The target was a DUF2283 domain-containing protein from Microcystis.

Target sequence: MKIDYDRAANAAYIRRFEGKVIDSEEVAPGIVYDYDETDRIVGIEILAVKQRTAEQFKNIDFLLEESEKQEIRQWFGKLILNC

Starting binder sequence: GTYRLVVPFEKDGEDYLLTGDKVTLQPPGKFPKVSDDNLPTVELLNSKGEPVPISAISLVNLNRPGDDPDVQRYRLSVMDSDGKTLRSEFEIHQ

The two are predicted to dock like this:
């Protein structure tokens, strides 16, 4: 899993698997899941990263493995503490 | 290379136009860089030609290994200061 963040653009993309993106769904304002043909989430787009609080971010139900959820939460926690 | 973006959007019966200079389009597997060491000029205009404040912008290359390399798929996503999102997908051939 690779998390890319563009601070000036205020957007992040989380890359999971090597699969063709065939469908996309905005599951919350500024959160998009990209799916392959087997309904795996191959990527996650996150807009307005700077404007999110730790509570708002924790309430996003990432349909991921627990270790991946913890990695994302740890990344975000470090980001807001360093602001 | 850098590119100039001119991307129309339609949402809730209103037209928008995003313009951006010196935008770098990324290859597959790279995070899209709308801004780098030289921040691009990016502007979102409403139907009256007035600037709309942007809180976030993303330009993602959607290609994955095994996709046709002669077709590059992108998604441009924009969020305004009120949380409204605009999205457009496009392809660049060769």
């Amino acid at each position: 899993m690779k998390i890319d963040y563009d601070r000036a653009a205020n957007a992040a993309y989380i890359r999971r698997f090597e699969g063709k993106v065939i469908d996309s769904e905005e599951v919350a304002p500024g959160i998009v899941y990209d799916y392959d043909e087997t309904d795996r989430i191959v990527g996650i787009e996150i807009l307005a990263v700077k404007q999110r609080t730790a509570e708002q971010f924790k309430n996003i139900d990432f349909l991921l493995e627990e270790s991946e959820k913890q990695e994302i939460r740890q990344w975000f926690g470090k980001l807001i503490l360093n602001c | 290379g850098t590119y100039r973006l001119v991307v129309p959007f339609e949402k809730d019966g209103e037209d928008y136009l995003l313009t951006g200079d010196k935008v770098t389009l990324q290859p597959p597997g790279k995070f899209p860089k709308v801004s780098d060491d030289n921040l691009p000029t990016v502007e979102l205009l409403n139907s009256k030609g007035e600037p709309v404040p942007i809180s976030a912008i993303s330009l993602v290359n959607l290609n994955r290994p095994g996709d046709d390399p002669d077709v590059q798929r992108y998604r441009l996503s924009v969020m305004d200061s009120d949380g409204k999102t605009l999205r457009s997908e496009f392809e660049i051939h060769q």

All structures and outcomes were computed, and none was measured experimentally.

## Step 1: A56V and L62N

The replacements A56V and L62N were predicted to make the binder bind much worse. Binder A56, in strand 4, had rested against target N10, L47 and A48, while loop residue L62 only grazed target V21 and D34. The variant could not be placed reliably, possibly because branched valine crowded a site that fitted alanine. The starting sequence remained the working design.

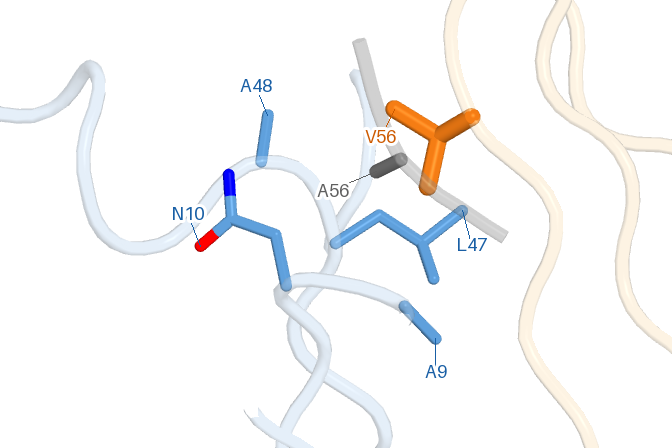
A56V beside target A9, N10, L47 and A48, with the old side chain gray, the new one orange and target residues blue. Dashes in these pictures mark polar contacts in a single prediction; some don't hold up in repeat predictions, and the text doesn't count them.

## Step 2: D67L and R75K

The computed consequence of D67L and R75K was greatly weakened binding. Binder R75, in strand 5, had hydrogen-bonded to target S24 and formed salt bridges with target D34 and E45, whereas loop residue D67 scarcely reached target K20. No dependable complex emerged to show whether the shorter lysine or the hydrophobic leucine was responsible, and both were dropped.

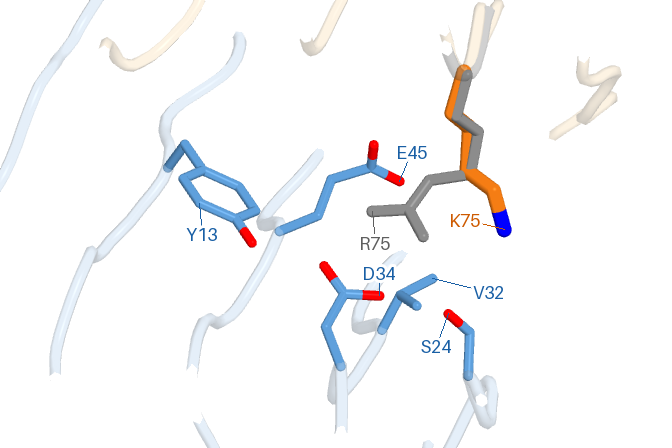
R75K overlaid on the earlier pose, with target Y13, S24, V32, D34 and E45.

## Step 3: K33E and E89Q

Carrying K33E and E89Q, the binder was expected to bind far worse than the working design. Its loop residue K33 had lightly touched target D6, and its E89, in strand 6, had no consistent partner. A negative charge near target D6 may have been repelled, but the rejected variant's placement was too uncertain to confirm this.

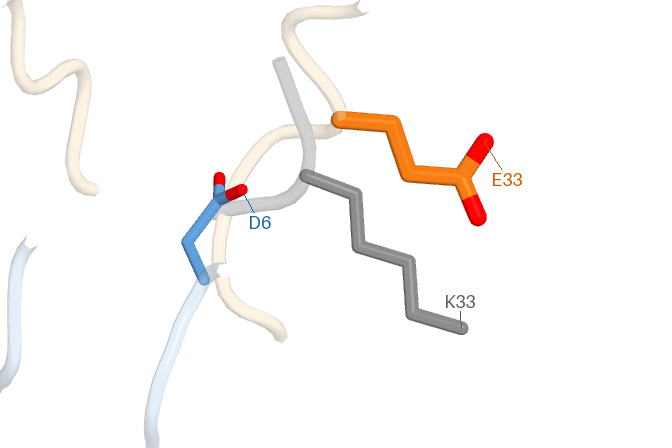
K33E with target D6.

## Step 4: S58E and M79K

S58E and M79K made predicted binding much poorer and were discarded. Binder S58, in strand 4, had skimmed target A11, E45 and L47, and binder M79, in strand 5, had packed against that leucine. Although no reliable structure resulted, the pair plausibly put an acid beside target E45 and a charge against a hydrophobic surface.

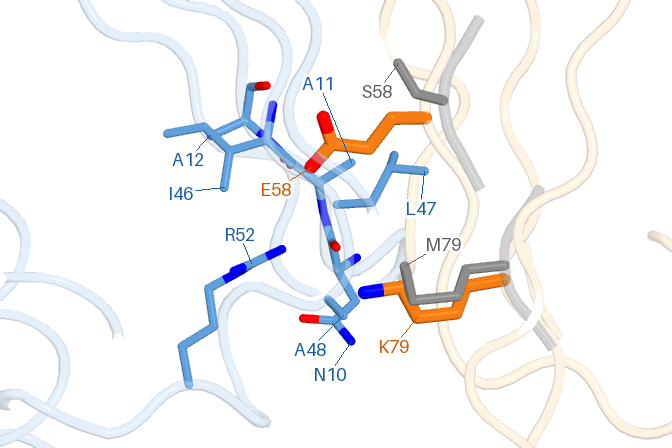
S58E and M79K overlaid on the earlier pose, with target N10, A11, A12, I46, L47, A48 and R52.

## Step 5: S58W and R75H

S58W and R75H resulted in sharply weakened binding in the model, and neither was kept. The variant had no well-defined position on the target. Tryptophan may have been too large for the space beside target A11, E45 and L47, and short, mostly neutral histidine was unlikely to reproduce arginine's salt bridges to target D34 and E45.

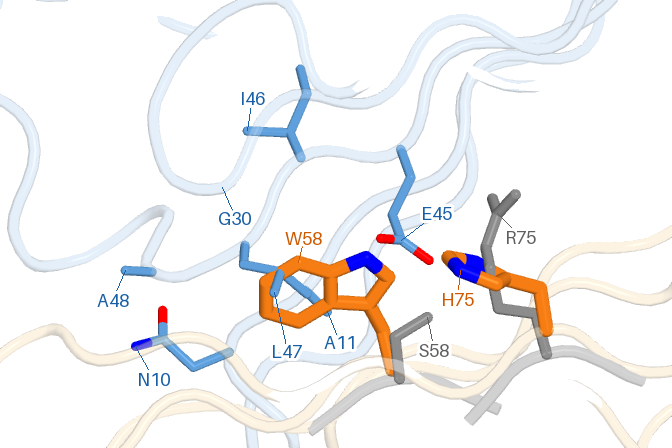
R75H and S58W overlaid on the earlier pose, with target N10, A11, G30, E45, I46, L47 and A48.

## Step 6: D67V and S77K

With D67V and S77K, predicted binding fell far below that of the working design, which was retained. Binder S77, in strand 5, had hydrogen-bonded to target E45 while lying against target L47. Lysine could complement the glutamate's charge but may not have fitted there. No trustworthy complex was obtained, and the loop valine could also have contributed.

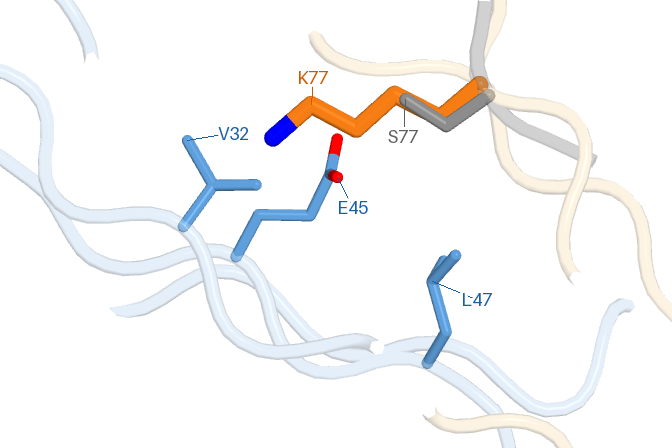
S77K overlaid on the earlier pose, with target V32, E45 and L47.

## Step 7: D67F and R75Y

D67F and R75Y made the binder bind much worse in the prediction and were rejected. Binder F67 found no lasting contact. Binder Y75 lay against target S24 without arginine's hydrogen bond or salt bridges, and binder R87 also lost its bridge to target E45. A neutral ring probably left this acidic patch short of compensating charge.

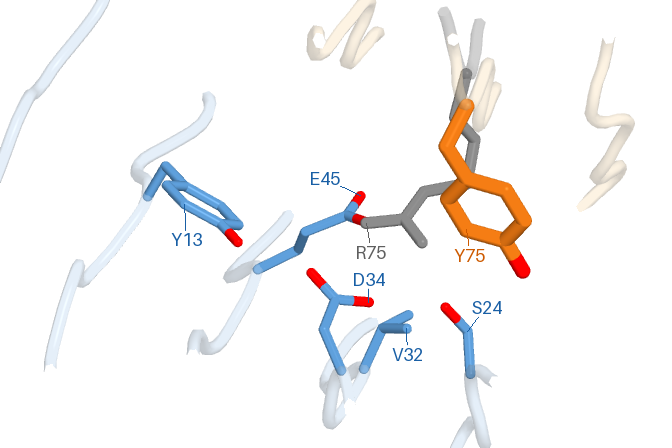
R75Y with target Y13, S24, V32, D34 and E45.

## Step 8: K30S and S55L

The predicted consequence of K30S and S55L was strengthened binding, and both entered the working design. Binder loop position 30 gave up a faint contact with target R15, perhaps easing repulsion between positive charges. In strand 4, binder L55 kept the backbone hydrogen bond to target N10, and elsewhere binder M79 and T85 gained packing against target P29. Neither replacement was tested alone.

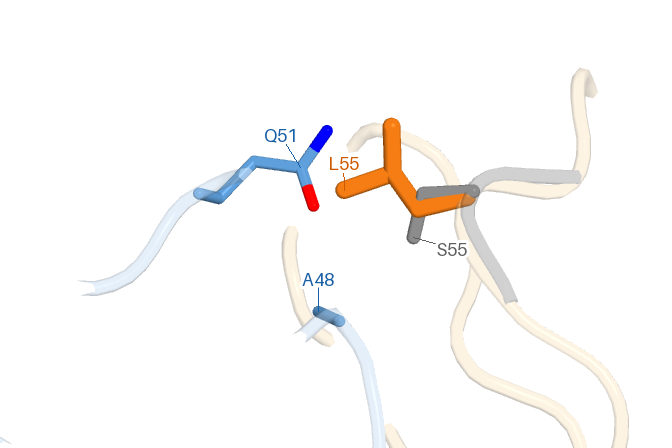
S55L with target A48 and Q51.

## Step 9: A56M and P65V

Carrying A56M and P65V, the binder was computed to bind far worse than the working design, so the pair was dropped. Binder loop residue P65 had only brushed target E18, whereas binder A56 sat against target N10, L47 and A48. As with valine, a larger residue at position 56 accompanied an unresolved binding arrangement, suggesting limited room.

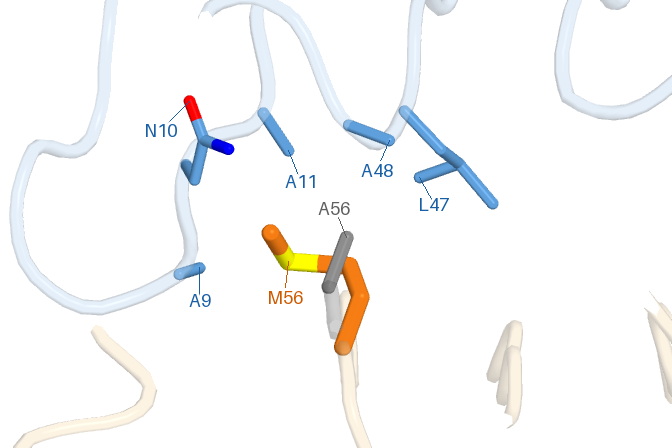
A56M with target A9, N10, A11, L47 and A48.

## Step 10: K11R and A56L

K11R and A56L made modelled binding much worse and were not retained. Binder K11, in strand 1, had no regular target contact, and arginine conserved its charge. Crowding of leucine against target N10, L47 and A48 was therefore the likelier cause, although the variant yielded no credible complex to inspect.

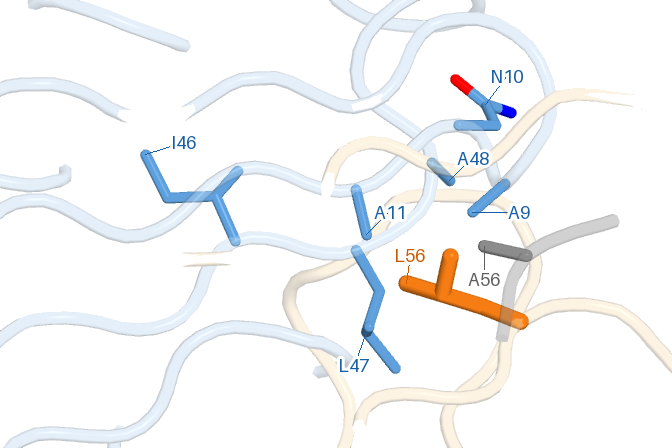
A56L overlaid on the earlier pose, with target A9, N10, A11, I46, L47 and A48.

## Step 11: K11M and L55A

The expected result of K11M and L55A was roughly preserved binding, and the working design stayed unchanged. Binder M11 did not engage the target, and binder A55 kept the hydrogen bond to target N10, as expected for a backbone interaction. Contacts with target D6 and P29 were lost, while binder L62 gained backbone pairing with target V21. Leucine thus appeared dispensable at position 55.

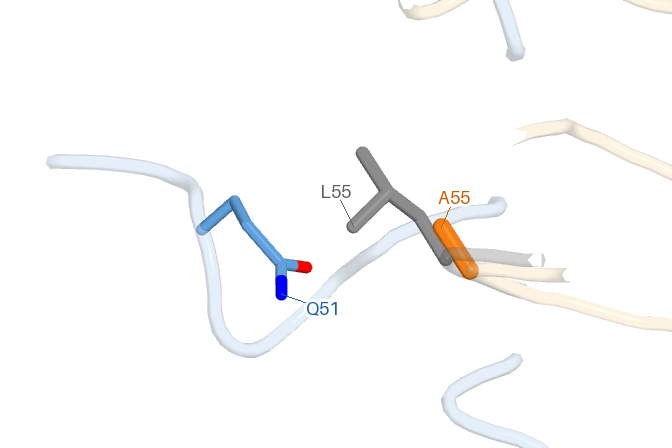
L55A with target Q51.

## Step 12: K11M and F31I

With K11M and F31I, the binder was predicted to bind far worse than the working design, and the variant was set aside. Binder loop residue F31 had packed against target Y13, but the new complex could not be modelled with confidence. Because K11M had just been tolerated, suspicion fell on isoleucine, whose branching near the backbone may have suited this loop poorly.

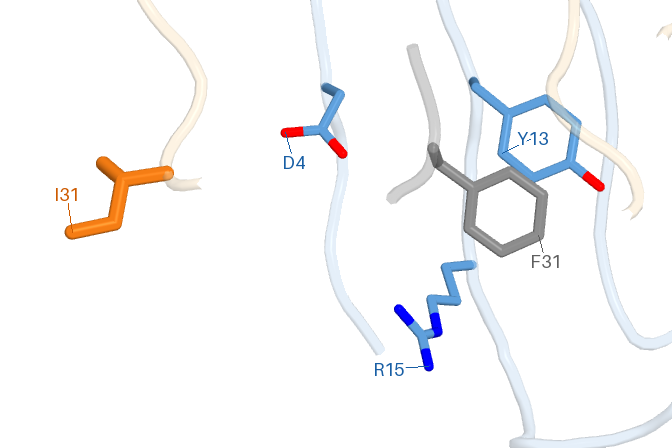
F31I overlaid on the earlier pose, with target D4, Y13 and R15.

## Step 13: D67N and R75K

D67N and R75K made little difference to predicted binding and were not adopted. Binder N67 had no stable partner. Binder K75 touched target S24 without hydrogen-bonding to it, but kept the salt bridges to target D34 and E45. Positive charge therefore seemed the main requirement here, which implicated D67L, alone or in combination, in the loss at step 2.

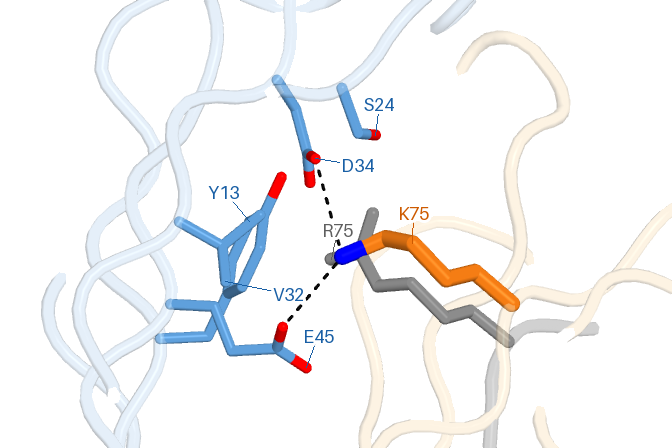
R75K with target Y13, S24, V32, D34 and E45.

## Step 14: S58R and L62V

The computed consequence of S58R and L62V was much weaker binding, and both were discarded. Binder R58 exchanged serine's hydrogen bond to target E45 for a salt bridge and packed against target A11 and Y13. However, binder V62 lost touch with target V21, and binder V34 and R73 lost hydrogen bonds to target D6 and V21, respectively. Accommodating arginine may have strained the surrounding interface.

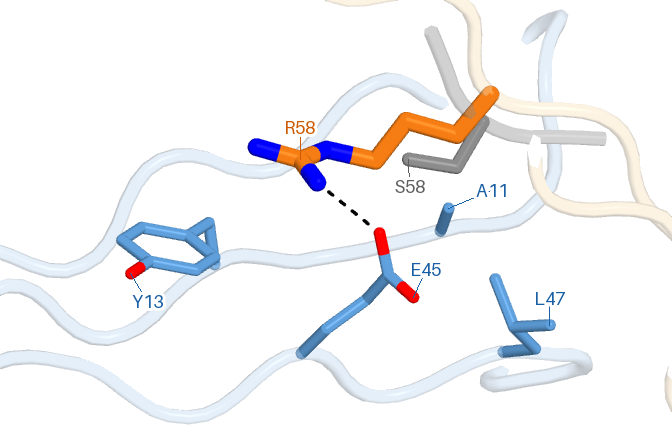
S58R with target A11, Y13, E45 and L47.

## Step 15: K33R and T85K

Carrying K33R and T85K, the binder was expected to bind worse than the working design, which was kept. Binder R33 met target D6 more loosely than lysine had. In strand 6, binder K85 traded threonine's hydrogen bond to target E26 for a salt bridge and leaned on target L47 instead of P29. Binder A56 and M79 also lost some packing, which the added charge pair apparently did not offset.

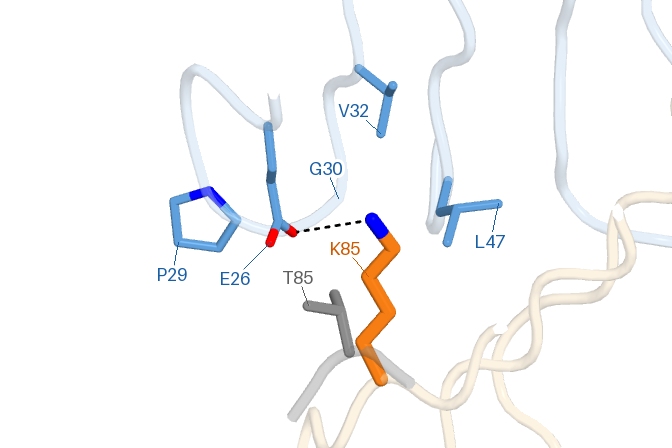
T85K with target E26, P29, G30, V32 and L47.

## Step 16: L39K and M79L

L39K and M79L made computed binding far worse and were rejected. Binder loop position 39 had no persistent contact before or after. Binder L79 still met target L47 but exchanged target P29 for A48, which binder A56 no longer touched. Branched leucine may have disturbed packing that flexible methionine allowed, though these modest changes did not fully explain the loss.

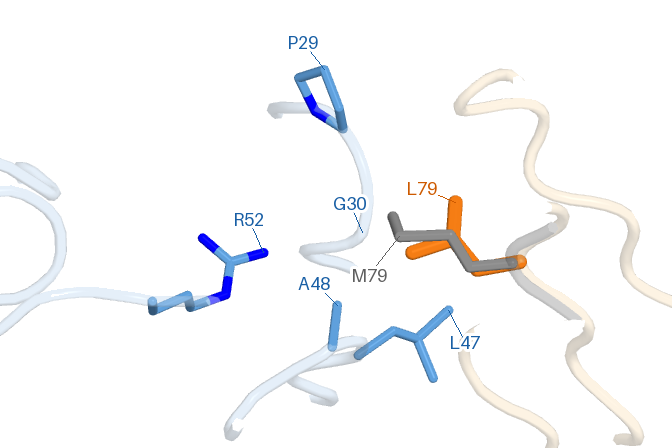
M79L with target P29, G30, L47, A48 and R52.

## Step 17: L39M and R75Q

L39M and R75Q led to greatly weakened binding in the model, and the pair was dropped. Binder M39 reached target A8 and A9, but binder Q75 only grazed target S24 and formed no salt bridges. The binder shifted, and its V60 left target Y13. As with histidine and tyrosine, the missing charge at position 75 was a likely cause.

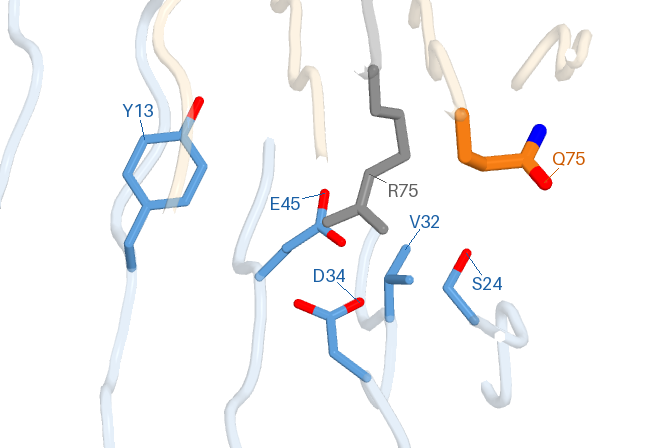
R75Q with target Y13, S24, V32, D34 and E45.

## Step 18: F31P and L39M

With F31P and L39M, the binder was predicted to bind better than the working design, and both were carried forward. Binder position 31 now packed against target D4 instead of Y13, and binder M39 lightly touched target A8. Binder S30 gained a backbone hydrogen bond to target R15 and binder L55 met target Q51, while packing against target P29 was lost. Proline may have held the loop in a favorable shape, but its contribution was not isolated.

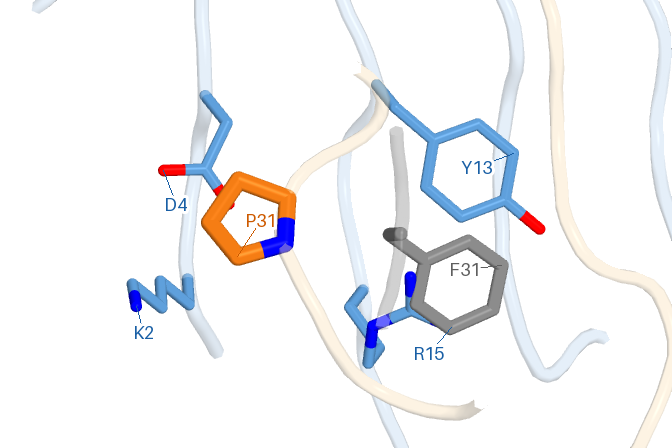
F31P with target K2, D4, Y13 and R15.

## Step 19: A56T and M79K

A56T and M79K made predicted binding much worse and were not kept. Binder A56 and M79 had both covered target L47, with the alanine also touching target N10. The variant's position was indeterminate, but branched, polar threonine and charged lysine were both plausibly poor partners for this snug, largely hydrophobic site.

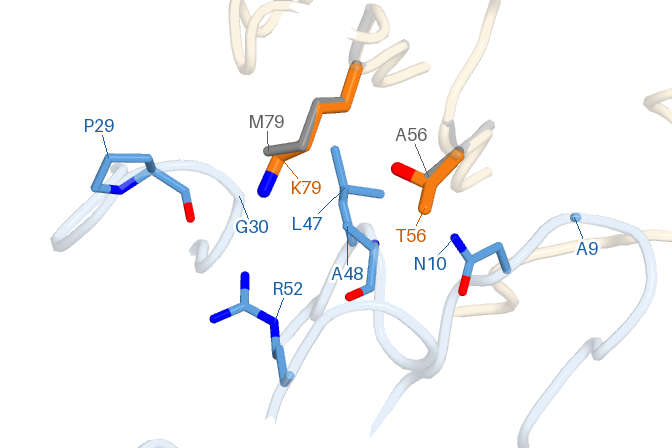
A56T and M79K overlaid on the earlier pose, with target A9, N10, P29, G30, L47, A48 and R52.

## Final design and target preferences

The best design came from step 18 and carried K30S, F31P, L39M and S55L. It was predicted to bind far better than the starting binder, with a confidently modelled interface.

Final binder sequence: GTYRLVVPFEKDGEDYLLTGDKVTLQPPGSPPKVSDDNMPTVELLNSKGEPVPILAISLVNLNRPGDDPDVQRYRLSVMDSDGKTLRSEFEIHQ

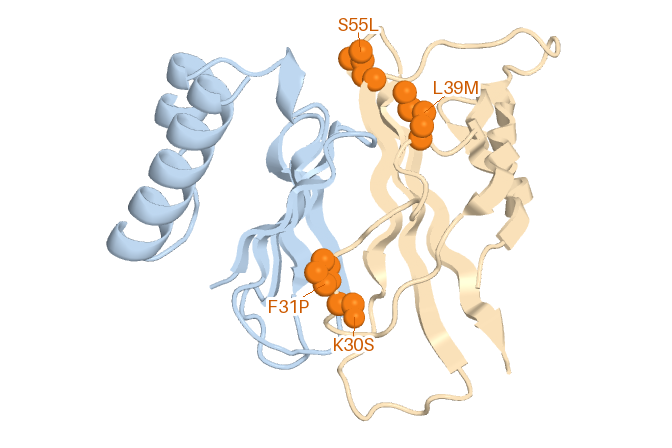
The final complex, with the target pale blue, the binder pale orange and side chains that differ from the start as orange spheres.

The predictions favored positive charge facing the target's acidic strands: arginine or lysine at binder position 75 for target D34 and E45, alongside the unvaried binder R87 for target E26 and E45. Small hydroxyl residues suited the same patch, with binder S58 and S77 bonding to target E45 and binder T85 to target E26. Around target L47, the preferred binder residues were alanine at 56 and methionine at 79. Binder L55, I57 and L62 supplied backbone hydrogen bonds to target N10, A9 and V21, respectively, and the binder loop facing target D4 and R15 fared best with S30 and P31.

Because replacements came in pairs, individual liabilities remained inferences. On the binder, the predictions argued against enlarging position 56, removing the charge at 75, placing long or charged residues at 58, 77 or 85, using lysine or leucine at 79, and introducing isoleucine at 31 or a hydrophobic residue at 67.